Client: Which surface of the target does this minibinder cover? The target is the mannitol-specific phosphotransferase enzyme IIA component from Spiroplasma.

Target sequence: MKLKEENIFLNIDLKNKEEVFEFLEEKLISLNLGNKEFIESMKSRDKKASVALGNYLALPHCEYEFSKKIKKSNLIIIKLKEKLIWDGSEILFVICLISSNDEQMDILANIGISFSDDDEVLNLFNTVKDAKQIIEFIEEED

Starting binder: MSLREIEELLEFIIEVIDQIIDALKEASKKYKGPENIYINLLLTEMIELRDMVESMLEEVEEEMEQ

The two are predicted to dock like this:
């Protein structure tokens, strides 16, 4: 899994999950990481069970059948400007997983475990100044 | 093992996963502490596993029709 600074967006002002999906669509296209079909798959997956996992984390990802088409794993990471409510959960970080089906479950688990200490997540949100700090947080916590 | 026996096994596995998903959804609604993320992570993984097994079932059913 490659964590790239160019895929990390700091202090983004988004009001709800619909705006998050719109932002992700724009960035997927501009970064050449996906398209509108990928966004629709992520919305469909979120409806099965919310991708807001708790501890301020939402982890959008596509359905299994769509993941078969994905060849390279990437992340888009959003550190929000202010908290957002996603299906009743407070969110400070959105991590969009673009992953092939053979890597998806492992990557989801590793990211979720990295966010398992809510005090550390809140501290990251309050102190982060650059993308490298977010990369270190994810890589250090696994 | 026959394709029919494999089909029956996959159907049973999906049934068990669905029971686990139902239990995890109930637990997620009840438990709102910091450990809620572990429940939701398990739920997320079970949904992905269910979809994978369902894909395998569809392949077996297609082979049985040939």
């Amino acid at each position: 899994m490659k964590l790239k600074e160019e895929n990390i967006f700091l202090n983004i002002d988004l009001k709800n999950k619909e705006e998050v999906f719109e932002f992700l669509e724009e960035k997927l296209i501009s970064l050449n990481l996906g398209n509108k079909e990928f966004i629709e798959s992520m919305k469909s997956r979120d409806k099965k069970a919310s991708v807001a996992l708790g501890n301020y984390l939402a982890l959008p990802h596509c359905e299994y059948e769509f993941s078969k088409k994905i060849k390279k794993s990437n992340l888009i990471i959003i550190k929000l400007k202010e908290k957002l409510i996603w299906d009743g959960s407070e969110i400070l970080f959105v991590i969009c997983l673009i992953s092939s089906n053979d890597e998806q479950m492992d990557i989801l688990a590793n990211i979720g475990i990295s966010f398992s200490d809510d005090d550390e997540v809140l501290n990251l949100f309050n102190t982060v100044k650059d993308a490298k700090q977010i990369i270190e947080f994810i890589e250090e916590e696994d | 093992m026959s394709l029919r026996e494999i089909e029956e096994l996959l159907e049973f596995i999906i049934e068990v996963i669905d029971q686990i998903i139902d239990a995890l959804k109930e637990a997620s609604k009840k438990y709102k502490g910091p450990e809620n993320i572990y429940i939701n992570l398990l739920l997320t993984e079970m949904i992905e596993l269910r979809d994978m097994v369902e894909s395998m079932l569809e392949e077996v059913e297609e082979e049985m029709e040939q």

Consultant: Its second helix lies across a patch of target helices and loops, running from L53, F115 and S116 past M105 to R45, K48 and Y64. Every structure and outcome here comes from computation, with nothing measured in a lab.

Client: Is the P34D/L43F/I47M mutant expected to keep, gain or lose binding?

Consultant: It is likely to lose some. Binder position 34 gives up its faint touch on target N55 and D118, F43 only grazes target A49, and position 47 moves from target R45 and A49 to K48. Thinner packing may be the cost.

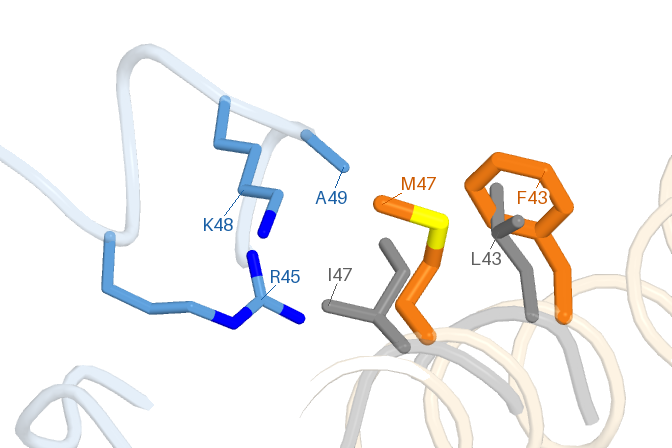
I47M and L43F near target R45, K48 and A49, with old side chains gray, new ones orange and target residues blue. Dashes in these pictures mark polar contacts in a single prediction; a bond that most other predictions lack is treated as absent in the text.

Client: Is binding preserved in N40L/E45K/D51G?

Consultant: No, it is predicted to fall sharply, and the binder has no reliable placement. The starting N40 hydrogen-bonds to the target's L53 backbone, E45 rests on target M105, and D51 pairs with target K48. Leucine cannot make that hydrogen bond, nor glycine that salt bridge, but the effects are inseparable.

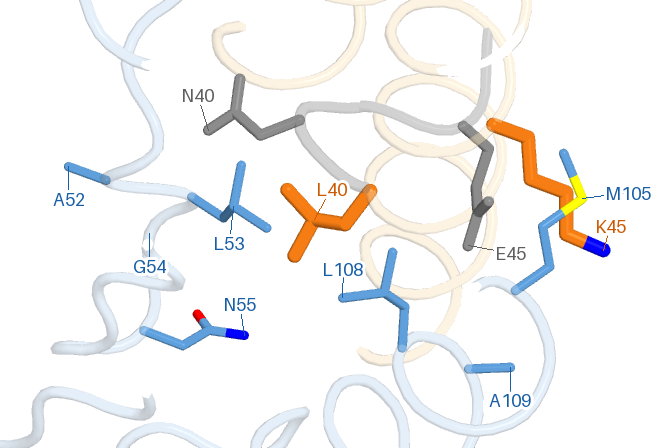
N40L and E45K near target L53, M105 and L108.

Client: Suppose someone swaps in Y38H/L43Y/L49F. Is that an upgrade?

Consultant: No, a large predicted downgrade. Binder Y38 originally lies against target S116 and L43 against target A49, while L49 has no lasting contact. The mutant's position is too uncertain to show which swap matters.

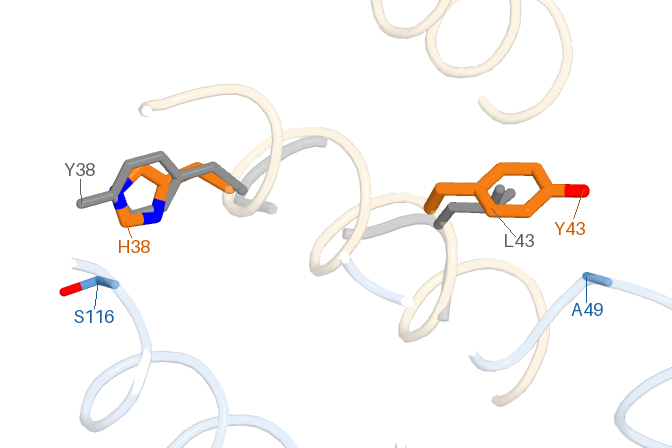
Y38H and L43Y near target S116 and A49.

Client: True or false: compared with the starting design, I6K/P34N/L41V changes binding very little.

Consultant: True, as modelled. Binder N34 gains hydrogen bonds to target N55 and the D118 backbone, position 41 shifts from target G112 to L108, and position 6 stays out of the interface. Losses elsewhere, including binder E48's hydrogen bond to target Q104, may offset the gains. The starting design stays.

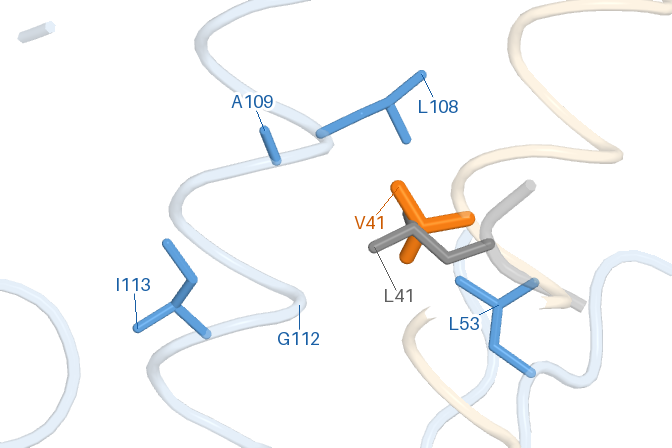
L41V near target L108 and G112.

Client: Should L43A/I47M/L49V keep, gain or lose binding?

Consultant: It is expected to lose a great deal, with no dependable bound arrangement. Binder L43 and I47 normally cover target A49. Trimming L43 could uncover it, and L49V might disturb the binder's own packing, though both ideas are inferences.

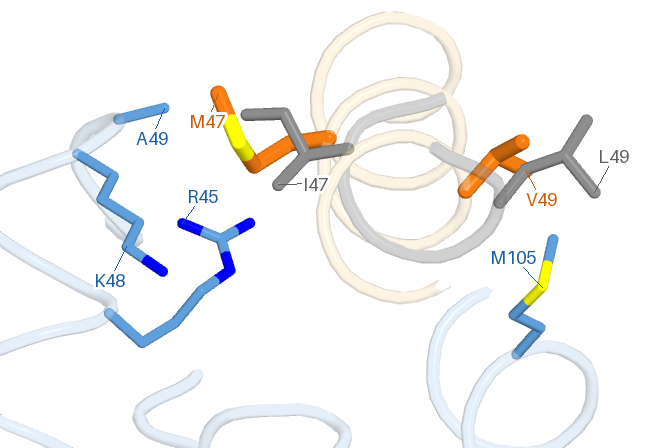
I47M and L49V with target R45, K48, A49 and M105.

Client: Does P34Q/E45D/D51E preserve binding?

Consultant: No, predicted binding is reduced. Binder Q34 only brushes target N55, and D45 still meets target M105. Binder E51 keeps the salt bridge to target K48, but the longer acid also approaches target E63, so repulsion may contribute.

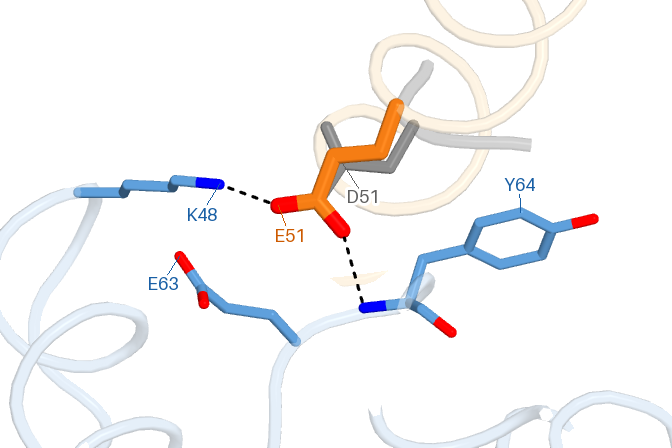
D51E near target K48, E63 and Y64.

Client: Would P34N/E45Q/E48F be an upgrade?

Consultant: Yes, a predicted upgrade, and it becomes the best design so far. Binder position 48 trades a salt bridge with target R45 and hydrogen bonds to H61 and Q104 for a ring nestled among target Y64, N101, Q104 and M105. Burying a ring there may cost less than burying a charge. Binder N34 also hydrogen-bonds to target N55 and the D118 backbone, while Q45 stays on target M105, so no single swap earns the credit.

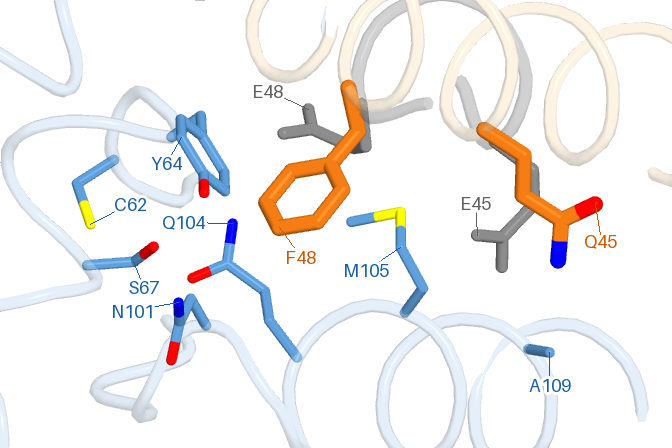
E48F and E45Q near target Y64, N101, Q104 and M105.

Client: True or false: adding M52K to that design changes binding very little.

Consultant: False; computed binding improves, and K52 is carried forward. Both methionine and lysine lean on target Y64, so the contacts don't explain the gain. Lysine may offer similar packing with a charge that suits an acidic binder.

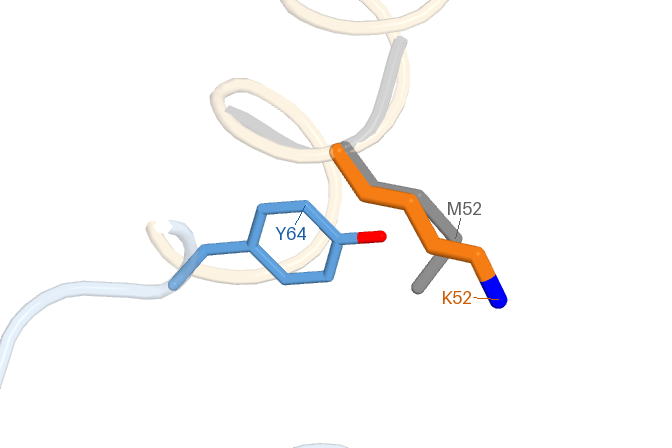
M52K beside target Y64.

Client: Is Y38L/F48L/K52Q expected to keep, gain or lose binding?

Consultant: It is likely to lose heavily, and the binder sits differently. Binder position 38 loses its hydrogen bond and packing with target S116. Position 48 leaves target Y64 and N101, lying on Q104, M105 and L108, while binder Q52 stays on Y64. Removing the aromatic rings may loosen the original fit.

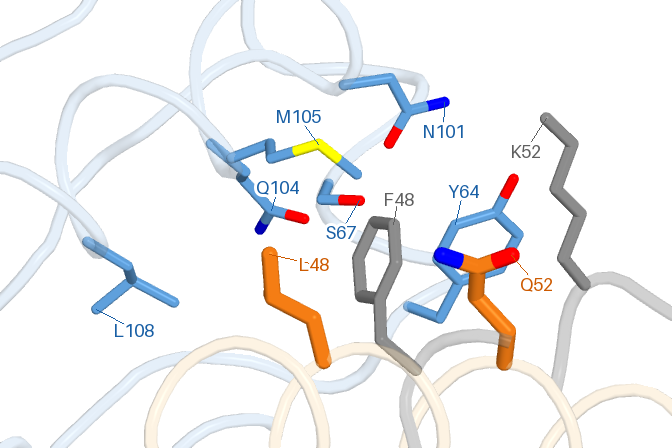
F48L and K52Q near target Y64, Q104, M105 and L108.

Client: Is binding preserved in I37A/N40E/L41V?

Consultant: No, it is greatly reduced in the prediction, with a different binding arrangement. Binder position 37 leaves target L53, G112, F115 and S116 for R45 and K48, and position 41 leaves target L108 and G112. Position 40 abandons the target's L53 backbone and pairs with R45. That new salt bridge apparently cannot replace the original fit.

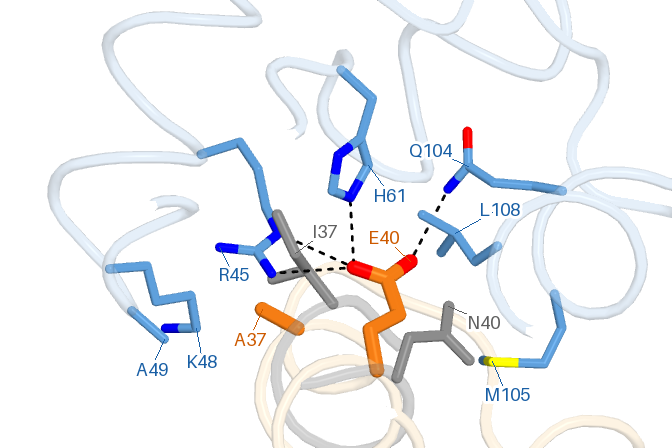
I37A and N40E near target R45, K48, H61 and Q104, with the old binder laid onto the new pose.

Client: Suppose I37F goes in. An upgrade?

Consultant: More of a wash, by prediction, so it is not adopted. The ring keeps isoleucine's partners and adds target G54, N55 and L57. However, binder K25 and Y38 lose their hydrogen bonds to the target, which may cancel the benefit.

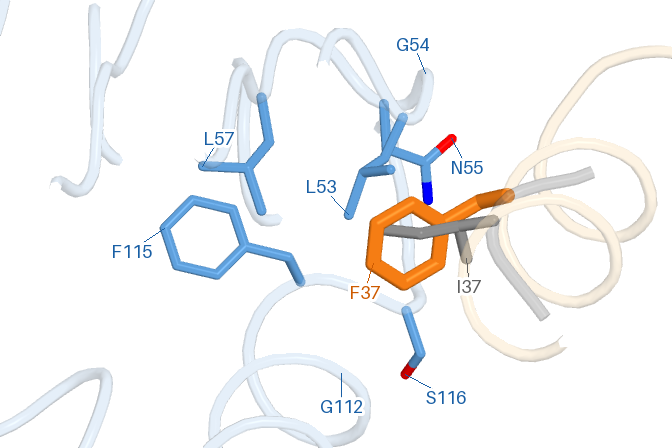
I37F among target L53, G54, N55, L57, G112, F115 and S116.

Client: True or false: K25M changes binding very little.

Consultant: True, as predicted, and lysine stays. Binder K25, on the first helix, hydrogen-bonds to the target's K48 backbone, whereas methionine merely skims target K48 and A49. That bond seems to be worth little.

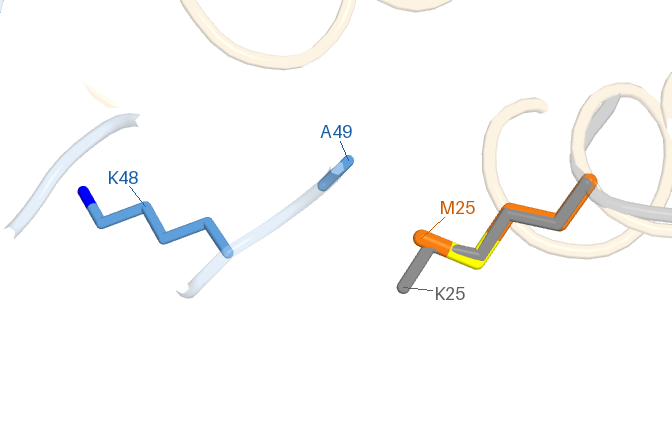
K25M near target K48 and A49.

Client: Should Y38R/I47V/S55K keep, gain or lose binding?

Consultant: A large loss is expected, with no trustworthy placement. Beforehand, binder Y38 hydrogen-bonds to target S116, I47 rests on target R45, and S55 hydrogen-bonds to target E65. Lysine might look attractive beside that glutamate, but this combination cannot tell us whether it fits.

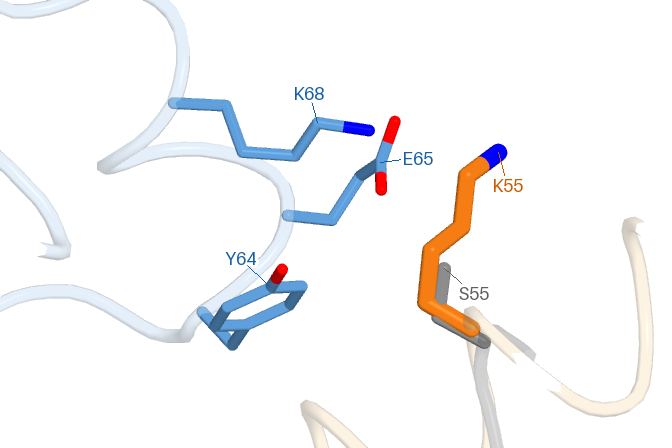
S55K near target Y64, E65 and K68.

Client: Does I17L/I37F/Y38A preserve binding?

Consultant: Predicted binding is preserved and improved, making this the best design so far. Binder F37 again extends to target G54, N55 and L57, A38 lets go of target S116, and position 17 remains outside the interface. Since I37F alone is neutral, the gain seems to need at least one companion swap. Perhaps the small, helix-friendly alanine helps the ring settle.

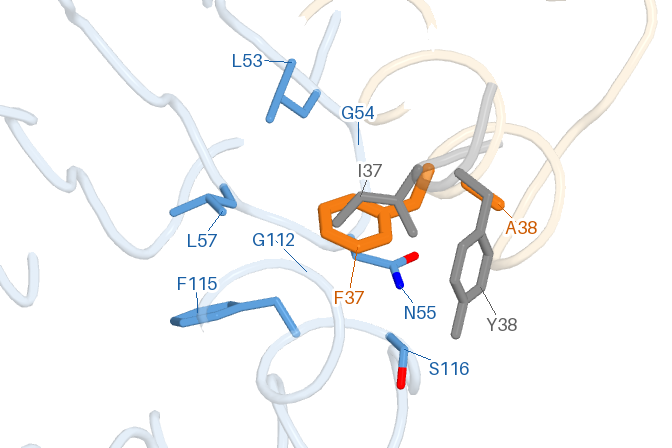
I37F and Y38A near target L53, L57, F115 and S116.

Client: Would N40Y be an upgrade on that?

Consultant: No, a steep predicted downgrade. Binder N40's hydrogen bond to the target's L53 backbone gives way to one with G54, and tyrosine spreads over much of the patch that binder F37 uses. The binder shifts and its N34 loses its hydrogen bonds, suggesting that the rings compete for space.

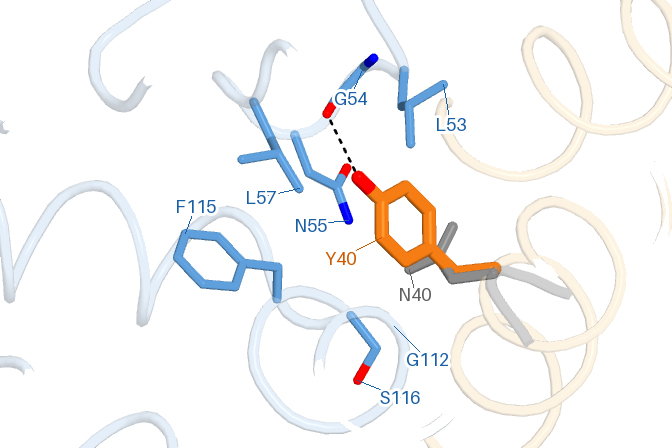
N40Y near target L53, G54, N55 and F115, with the old binder laid onto the new pose.

Client: True or false: L43A/Q45L/D51I changes binding very little.

Consultant: False; modelled binding deteriorates badly. Binder position 43 loses a faint contact with target A49, while position 45 stays on target M105 and L108 and position 51 on target Y64. The harm may be indirect, since binder F48 slides from target Y64 and N101 toward H61, L97 and L108.

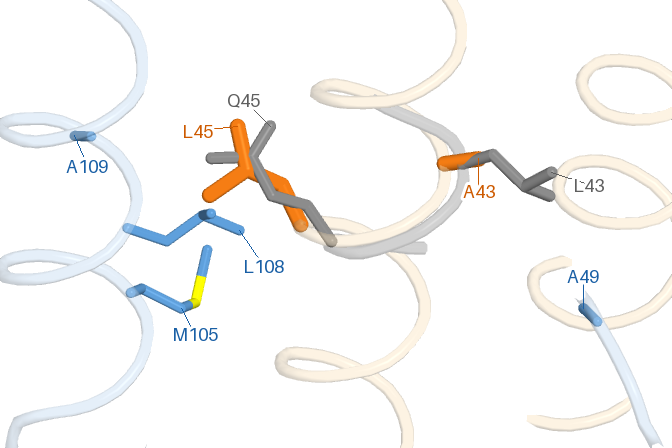
Q45L and L43A near target A49, M105 and L108.

Client: Is F37V expected to keep, gain or lose binding?

Consultant: It is likely to lose much of it. Valine meets only target I113 in place of the ring's broad patch, and binder N34 and N40 lose their bonds to the target backbone. It is probably too short to anchor this end.

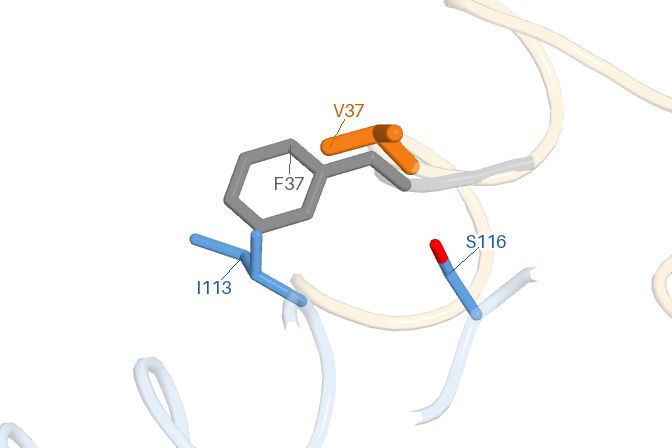
F37V near target I113 and S116, with the old binder laid onto the new pose.

Client: Is binding preserved in D51V?

Consultant: No, it is predicted to drop steeply. Either residue touches target Y64, but with valine, binder F48 and K52 both come off that tyrosine. F48 moves much as in the mutant containing D51I, suggesting that a beta-branched, nonpolar side chain here upsets its neighbors.

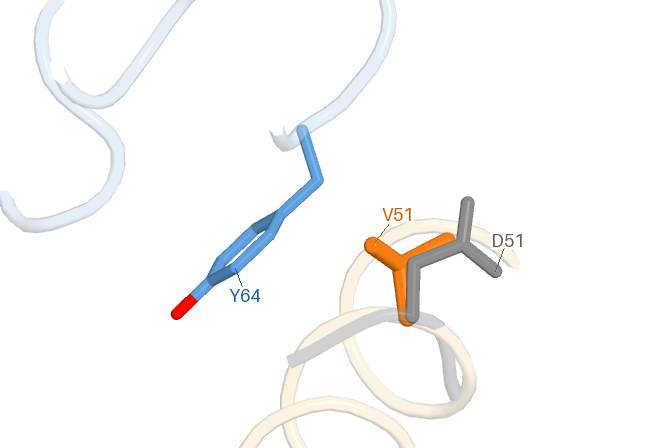
D51V beside target Y64.

Client: Which design comes out best overall?

Consultant: The one carrying I17L/P34N/I37F/Y38A/E45Q/E48F/M52K. It is predicted to bind far better than the start, with a confidently modelled interface.

Final sequence: MSLREIEELLEFIIEVLDQIIDALKEASKKYKGNENFAINLLLTQMIFLRDKVESMLEEVEEEMEQ

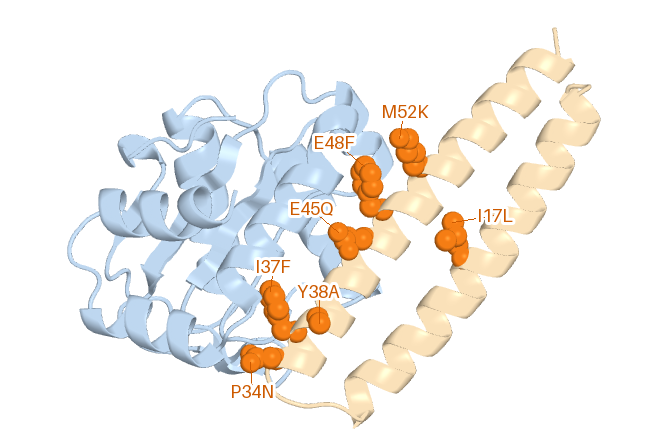
The final complex, with the target pale blue, the binder pale orange and side chains that differ from the start as orange spheres.

Client: So what does this target want from a binder?

Consultant: The predictions favor a helix with large hydrophobic anchors. At binder position 37, phenylalanine or isoleucine covers target L53, G112, F115 and S116. At 48, phenylalanine sits between target Y64 and M105, although its benefit is only seen alongside other swaps.

Around these they favor polar binder residues: asparagine at 40 for the target's L53 backbone, and aspartate at 51 and lysine at 52 against target Y64. Binder N34 and S55 add hydrogen bonds at either end, with their individual value less certain. The predictions argue against shrinking position 37 to valine, crowding it with tyrosine at 40, or putting a beta-branched hydrophobic residue at 51.